Binding a MarR family regulator with a minibinder, swap by swap

The target is a MarR family winged helix-turn-helix transcriptional regulator from the Bacteroidota/Chlorobiota group.

Target sequence: MLDKCLYFSVNSLSRIMGRLADESFGPTALSPSHAILLTTINENPGIGPNELSKILQIAPSTVTRFVDVLEKRGLIYREIEGKLSKIYNTEKGINLQPVIKSCWDSLYESYTEKLGERLSGVLNDLVKESSKKLE

Starting minibinder: MKARLSDYGYFAVFETDDKELVKELIKIFKDGYYIAKIRYDGDGYDEELNRDYSVTEEAFKEAIEIMKKAIEKQ

Backbone model:
């Protein structure tokens, strides 16, 4: 039965966590993935697309699409220095960061209320270690 | 078939266990700045069908109507 299958359990939990995250980020009108990208740019002003792809472990084409969305929404802008494209938050993007932080806090509270902080932390550590070992 | 829609304005989540519905939605998507997230919850877990899509306003609205009709039938 699937109740002892790590593959099924991880995917099931991932869907549950994804739904919680999507709900928490509704106020931003950004998916959690787009919000993560915006925050990463805020923490690394002038970062390029290749480094974003590496940090977030997402395909370069995905970075391009997400950056295009954020730029069209006025949340980021690009500057050219020599041959390099540098990406920055706009004032609007910076001002969204406190809202994004509140969304992360809301997500954290939504699952720690039920799991407890101790279990949540241990689970997070185990998932990270498992991912490292299985790569 | 199960179908669920969460609409946040410029971002919406389209959740279903029906792979043909997902394929129908993806066919109408055109690159834009609305965010349509597909969450496929059917047999054989397909991570390629669990993505954020950048879509035009027109595709977004059409996808919402398609999803609303699917929800009415469940």
């Amino acid at each position: 039965m699937l109740d002892k299958c790590l593959y099924f359990s991880v995917n099931s939990l991932s869907r549950i966590m994804g739904r919680l995250a999507d709900e928490s980020f509704g106020p931003t009108a950004l998916s959690p993935s787009h919000a993560i990208l915006l925050t990463t740019i805020n923490e690394n002003p002038g970062i390029g697309p290749n480094e974003l792809s590496k940090i977030l472990q997402i395909a370069p084409s995905t970075v391009t699409r997400f950056v295009d969305v954020l730029e069209k929404r006025g949340l980021i802008y690009r500057e050219i220095e020599g041959k390099l494209s540098k990406i920055y938050n706009t004032e609007k993007g910076i001002n969204l960061q406190p809202v994004i932080k509140s969304c992360w806090d809301s997500l954290y509270e939504s699952y720690t209320e039920k799991l407890g902080e101790r279990l949540s932390g241990v689970l997070n550590d185990l998932v990270k270690e498992s991912s490292k070992k299985l790569e | 078939m199960k179908a669920r829609l969460s609409d946040y304005g410029y971002f919406a989540v389209f959740e279903t266990d029906d792979k043909e519905l997902v394929k129908e939605l993806i066919k109408i998507f055109k690159d834009g700045y609305y965010i349509a997230k597909i969450r496929y919850d059917g047999d054989g877990y397909d991570e390629e069908l669990n993505r954020d899509y950048s879509v035009t306003e027109e595709a977004f609205k059409e996808a919402i109507e398609i999803m609303k009709k699917a929800i009415e039938k469940q």

All structures and effects on binding described here are a model's predictions, presumably reasonable guesses, and none was measured.

Step 1. The binder swaps Y8→W/V13→K/E15→G/R39→F ranked far worse than the starting design, and no reliable complex was predicted. Y8 had rested against target G26 and V13 against target D22, while E15 and R39 made salt bridges to target R19 and D22. Glycine and phenylalanine cannot keep those charge pairs, a plausible cause, though the four swaps cannot be judged separately. The starting sequence remained the working design.

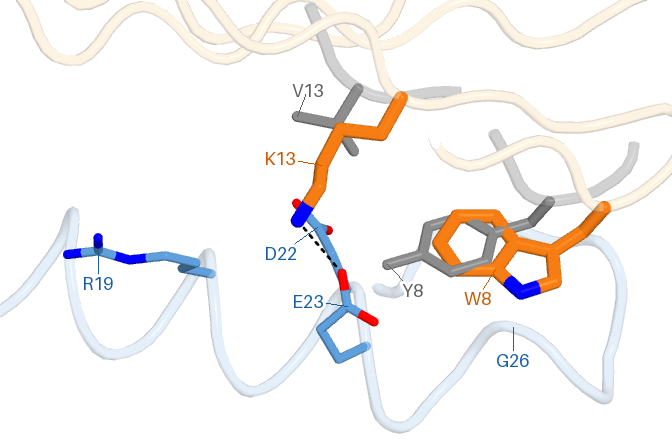
Y8→W and V13→K near target R19, D22, E23 and G26, with old side chains gray, new ones orange and target residues blue. The close-ups each come from a single predicted structure, whose polar contacts are dashed; only those that persist from model to model count as bonds in the text.

Step 2. K37→Y ranked worse and was dropped. On the binder's third strand, K37 had lain against target D22 and formed a salt bridge with it. Tyrosine has no positive charge to offer that carboxylate, which may be why the model could no longer place the binder with certainty.

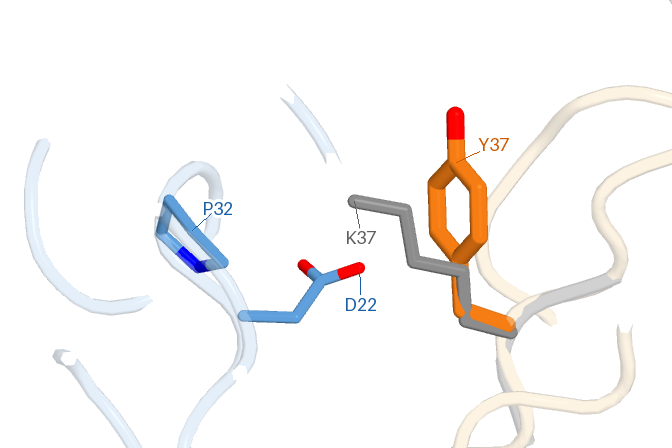
K37→Y with target D22 and P32.

Step 3. With Y45→W, the ranking stayed about the same. This binder loop residue had only grazed target Y7 and N11, whereas the larger tryptophan settled against target F8 and R15. The added contact brought no clear benefit, and the working design kept tyrosine.

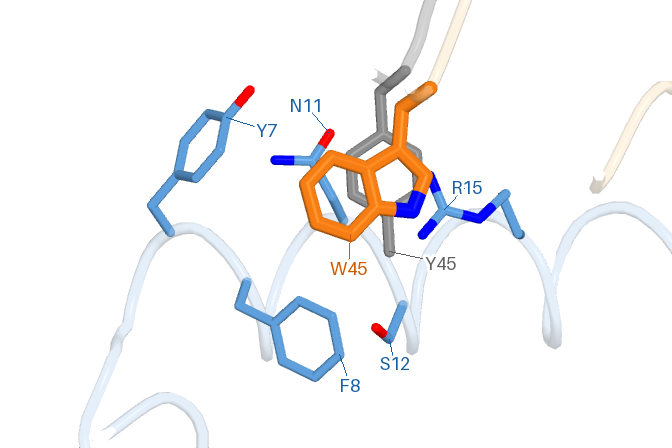
Y45→W beside target Y7, F8, N11, S12 and R15.

Step 4. F11→I was heavily disfavored by the calculation. From the binder's second strand, F11 had nestled against target D22 and the target loop of A29, L30 and S31. With isoleucine there was no dependable binding mode. A shorter, branched side chain probably cannot cover the same surface as the flat ring, so being hydrophobic seems insufficient here. F11 stayed.

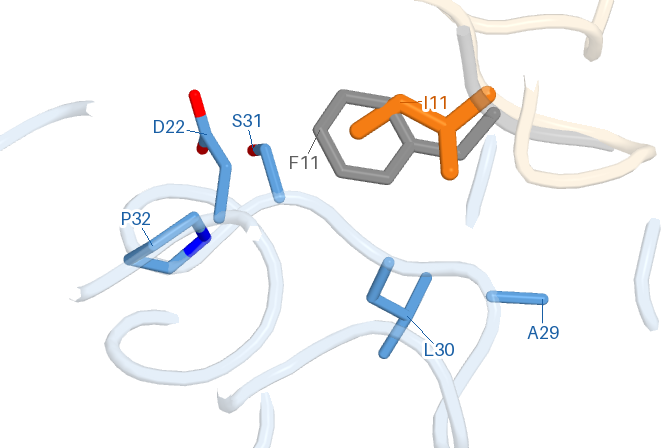
F11→I with target D22, A29, L30, S31 and P32.

Step 5. The modelled interaction got much weaker with D31→W, which was discarded. D31, in a binder loop, had only brushed target R65, yet the variant had no trustworthy placement. So faint a contact does not explain the result, although lost negative charge or a disturbed loop might.

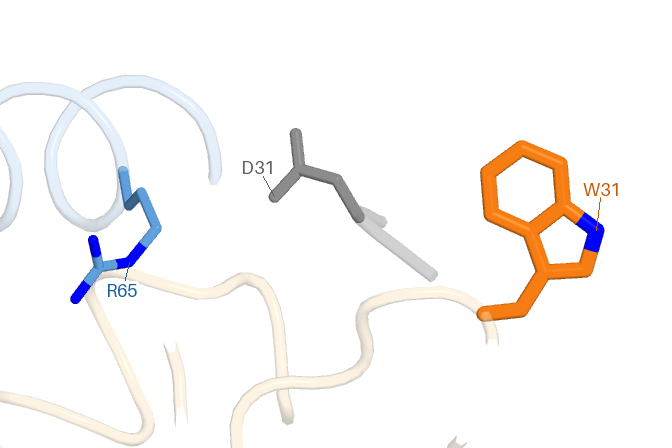
D31→W near target R65, with the variant laid onto the earlier design's pose.

Step 6. I35→F ranked far worse. On the third strand, I35 had fitted among target L30, H34, V69 and R73, and with phenylalanine no convincing complex emerged. The site may be too snug for an aromatic ring, and isoleucine, which also suits a strand, was retained.

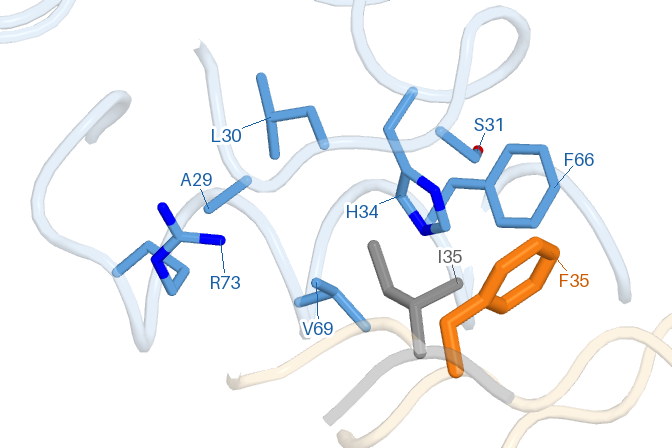
I35→F among target A29, L30, S31, H34, F66, V69 and R73.

Step 7. Y33→D made the modelled interaction stronger and entered the working design. The loop tyrosine had leaned on target V69 and K72, with a backbone hydrogen bond to target R73. Aspartate gave up the V69 contact but kept the other two. A negative charge probably suits the neighborhood of K72 and R73, although no salt bridge appeared.

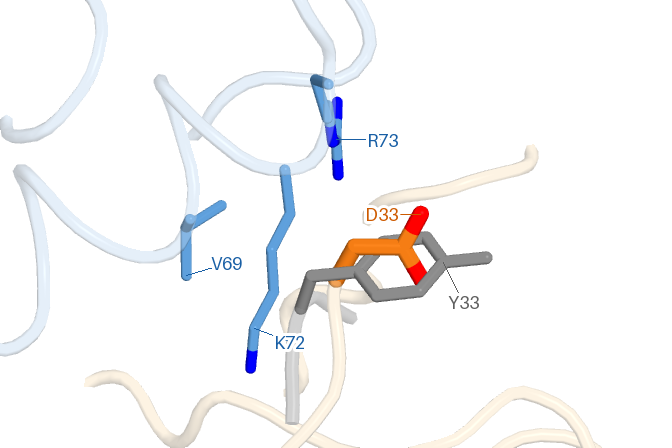
Y33→D beside target V69, K72 and R73.

Step 8. Y45→F left the ranking essentially unchanged and was not adopted. In the working design Y45 now had no consistent contact with the target, and phenylalanine only skimmed target Y7, N11 and R15. The tyrosine hydroxyl seemed to matter little.

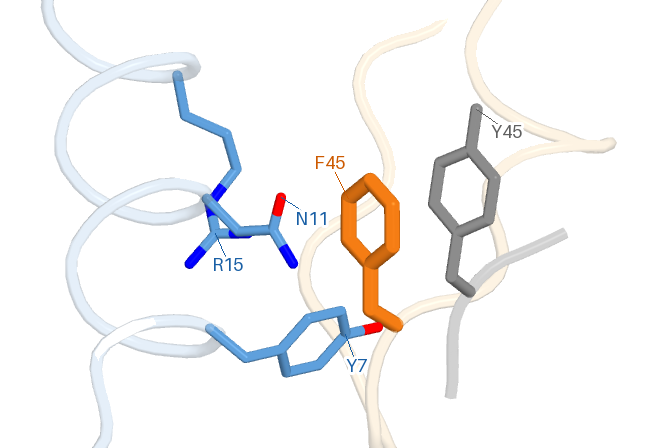
Y45→F near target Y7, N11 and R15.

Step 9. The calculation strongly disfavored D31→W/D33→Y/K37→Y/D52→V, and the binder's position became uncertain. The set undid step 7 and repeated two swaps that had each done harm alone. It also removed D52, a fourth-strand residue that hydrogen-bonded to target S31 and H34 and touched target F66. Valine's side chain cannot make such bonds, but its share of the loss is unknown. None was kept.

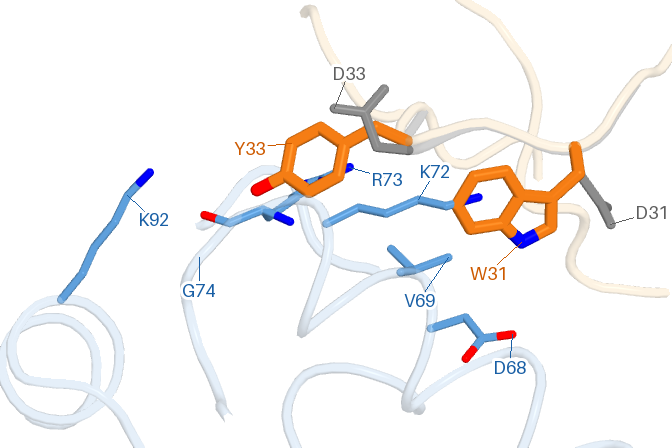
D33→Y and D31→W, laid onto the earlier design's pose, near target D68, V69, K72, R73, G74 and K92.

Step 10. F11→G/K37→R/R39→E/D41→S ranked far worse, gave no credible docked arrangement and was set aside. Glycine removed the ring that lay against the target's A29–S31 loop, and serine removed the charge D41 had paired with target R15. Glutamate at binder position 39 put a negative charge where arginine had paired with target D22. Any of these could have hurt, as could the change at 37.

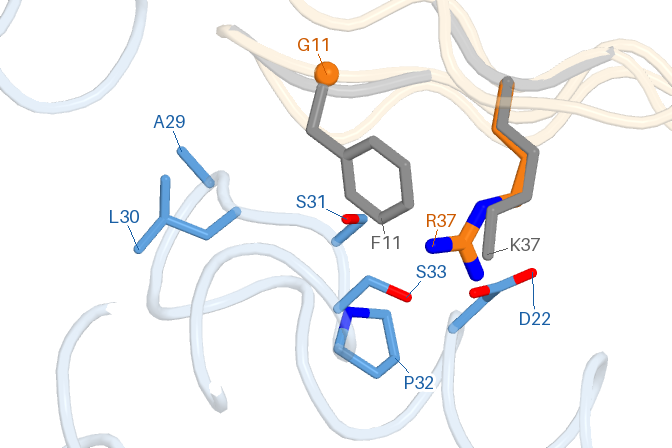
F11→G and K37→R, laid onto the earlier design's pose, with target D22 and A29 through S33.

Step 11. On its own, K37→R made the modelled interaction much weaker, so lysine stayed. Arginine preserved both the close contact and the salt bridge with target D22, but elsewhere binder D52 lost its hydrogen bond to target H34. The bulkier side chain may have shifted the local fit, though the contacts hardly account for so large a drop.

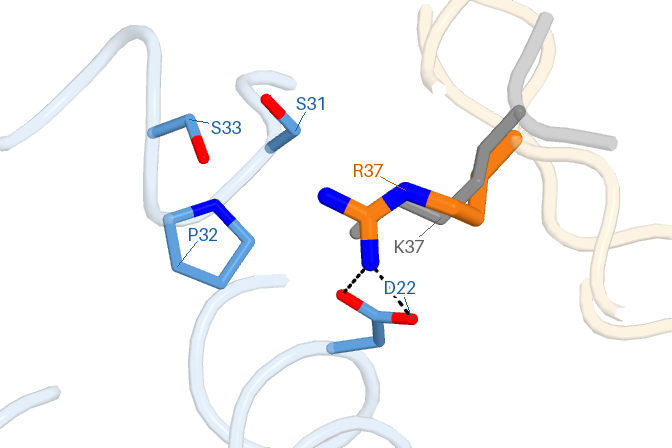
K37→R with target D22, S31, P32 and S33.

Step 12. Y8→F/Y10→K/K37→R/D52→E ranked better and became the working design. The longer E52 kept the hydrogen bonds to target S31 and H34 and added a backbone-mediated one to target R65, while giving up contact with target F66. Binder F8 still lay against target E23 and G26, though no longer D22, and binder S6 gained a hydrogen bond to E23. K10 preserved the backbone bond to target R73, and R37 only grazed target D22. Glutamate's reach may have helped accommodate the arginine that had been so costly alone, but no swap can be credited individually.

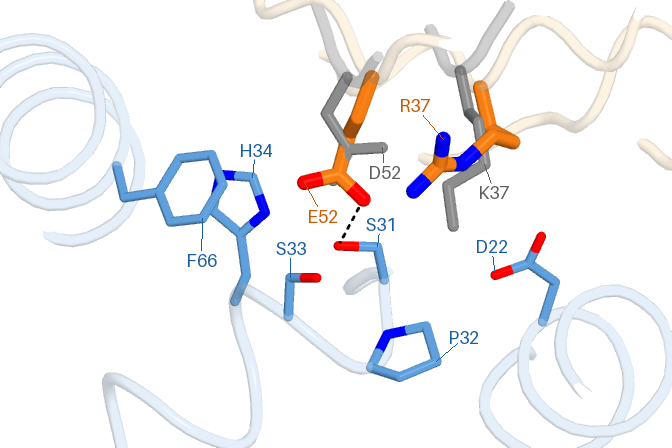
D52→E and K37→R with target D22, S31, P32, S33, H34 and F66.

Step 13. E24→K made no real difference to the ranking and was not retained. The position lies on the binder's first helix, and neither residue made lasting contact with the target, which is presumably why even a charge reversal went unnoticed.

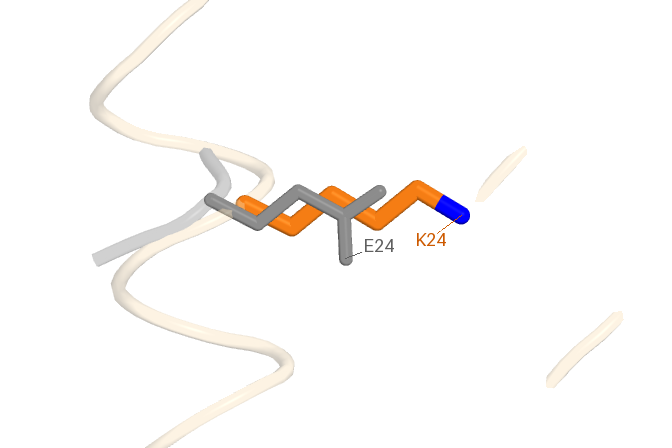
E24→K, with no target residue close enough to be drawn.

Step 14. I35→N was disfavored by the calculation. Isoleucine's contacts with target L30, H34 and V69 gave way to a hydrogen bond from asparagine to target R73. Binder F11 picked up target P32 and binder R37 pressed closer to target D22, but these gains did not compensate. Together with step 6, this suggests a site that prefers a medium-sized nonpolar side chain, and I35 stayed.

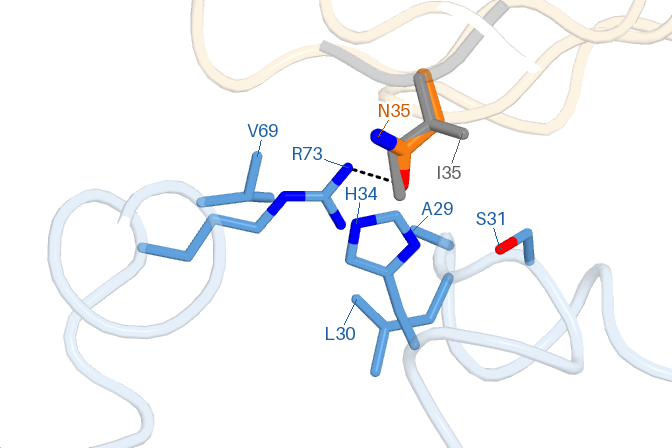
I35→N among target A29, L30, S31, H34, V69 and R73.

Step 15. K10→W/R39→F/R51→Y/Y53→W ranked far worse and was not carried forward. W10 kept lysine's contacts with target R73, and binder position 53 remained clear of the target. Y51 replaced a like-charge approach to target R65 with a hydrogen bond, which looks helpful. However, F39 merely rested against target R15 and R19, losing arginine's salt bridge to target D22 and its hydrogen bond to the backbone of target G18. That loss is the likeliest cause, though it was not isolated.

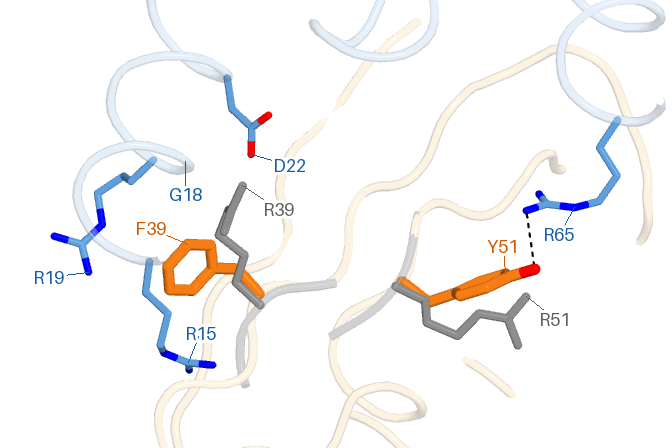
R39→F and R51→Y with target R15, G18, R19, D22 and R65.

Step 16. With F14→L/E24→K/Y45→F/S54→N the modelled interaction got stronger, and all four joined the working design. On the fourth strand, S54 had only brushed target R65 and V69, whereas the longer asparagine hydrogen-bonded to target H34 and sat against V69. F45 now lay along target Y7, F8, N11 and R15, while binder positions 14 and 24 stayed out of contact.

Elsewhere, binder D33 reached target V69 as I35 let go of it, E52 added a hydrogen bond to target S33, and R51 no longer crowded target R65. Since E24→K and Y45→F had each been neutral alone, N54 is a plausible contributor, but the gain belongs to the combination.

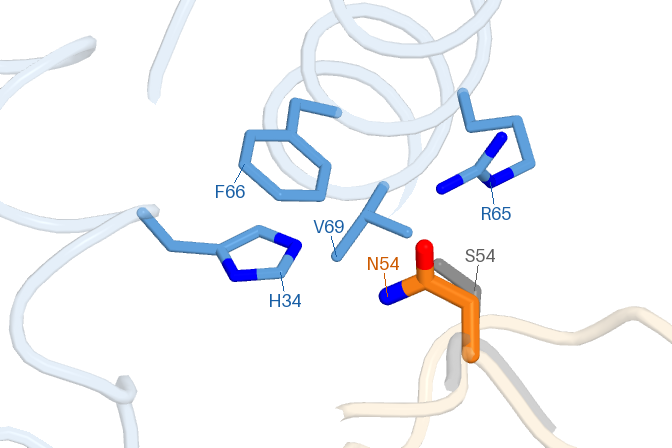
S54→N with target H34, R65, F66 and V69.

Step 17. R39→K ranked worse, so arginine was kept. Lysine maintained the salt bridge to target D22 and the contact with target R19, but lost the contact and backbone hydrogen bond with target G18. Binder R37 drew closer to D22 without making up for it. Charge alone seems insufficient at position 39, where arginine's broad guanidinium group can serve the carboxylate and the backbone at once.

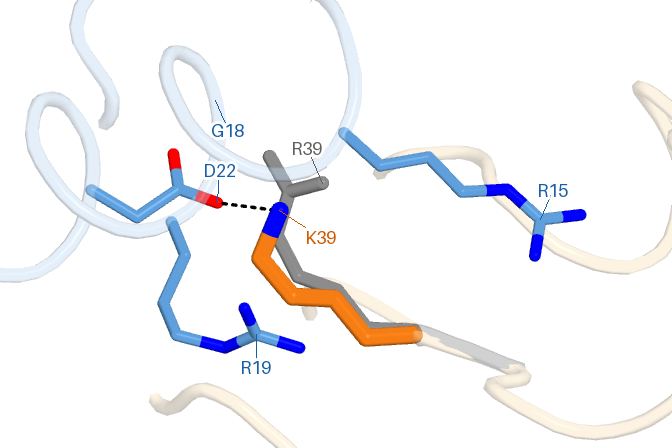
R39→K with target R15, G18, R19 and D22.

Step 18. F8→M/F11→L/E15→V/N54→F was strongly disfavored by the calculation, which found no dependable complex, and the working design stood. The swaps removed the rings lying on target G26 and the target's A29–S31 loop, the salt bridge to target R19 and the hydrogen bond from N54 to target H34. The result fits step 4, where an aliphatic residue also replaced F11, but the blame cannot be divided.

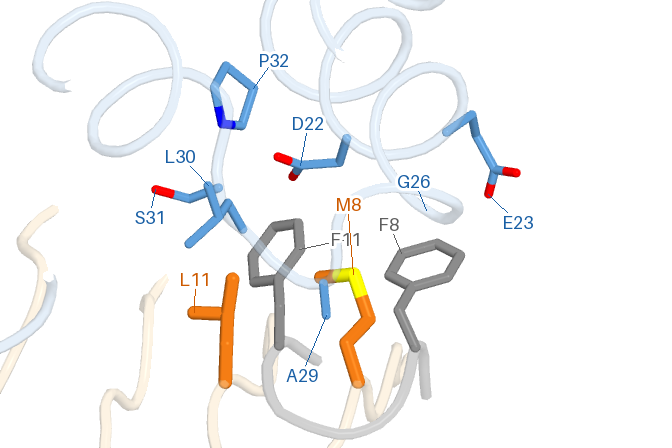
F11→L and F8→M with target D22, E23, G26 and A29 through P32.

Step 19. R37→M/R39→K/F45→L/N54→H made the modelled interaction much weaker and was dropped. H54 kept the hydrogen bond to target H34 and spread onto target R65 and F66. Meanwhile M37 lost the salt bridge to target D22, K39 kept only its pairing with D22, and L45 touched only target R15. Binder R51 again approached the like-charged R65, and binder D33 left target V69. These losses apparently outweighed anything histidine offered.

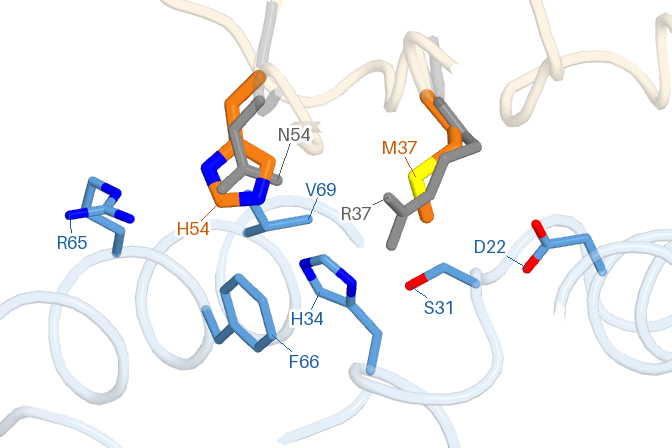
N54→H and R37→M with target D22, S31, H34, R65, F66 and V69.

The best design overall was the one from step 16, which combined the swaps of steps 7, 12 and 16. It ranked far better than the start, and its interface was predicted with confidence.

Final minibinder: MKARLSDFGKFAVLETDDKELVKKLIKIFKDGDYIARIRYDGDGFDEELNREYNVTEEAFKEAIEIMKKAIEKQ

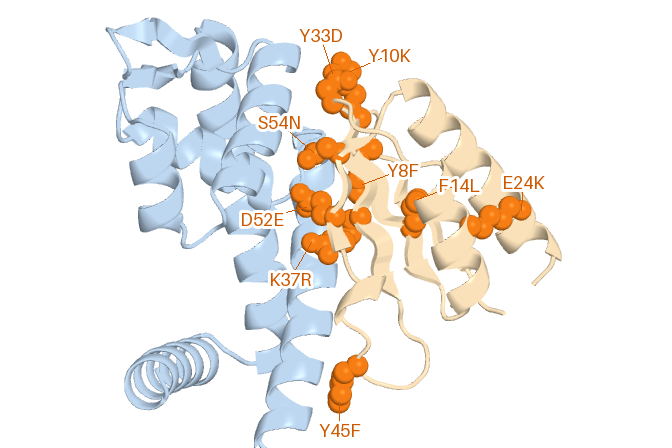
The final complex, with the target pale blue, the binder pale orange and side chains that differ from the start as orange spheres.

For this target, the predictions favor a binder that presents a sheet with a nonpolar center and well-matched polar groups around it. The center is phenylalanine at binder position 11, against the target's A29–S31 loop, and isoleucine at 35, against target L30 and H34. Target D22 appears to want positive partners: arginine at 39, which also reaches the backbone of target G18, and a basic residue at 37, where arginine was favored only alongside other swaps.

The calculation also favored aspartate at binder position 33, beside target K72 and R73. In the best model, binder E52 and N54 hydrogen-bond to the target's S31–H34 stretch, binder E15 and E47 pair with target R19 and R15, and phenylalanines at 8 and 45 cover the edges of the site. Support for those residues is less direct, since it comes from combined swaps or modelled contacts alone.

The predictions argue against replacing the ring at 11 with an aliphatic side chain, putting a bulky or polar residue at 35, placing tryptophan at 31, or trading the charges facing target D22 for aromatics. Even lysine–arginine exchanges were costly when made alone at 37 and 39, so keeping the charge is not enough to keep the predicted fit.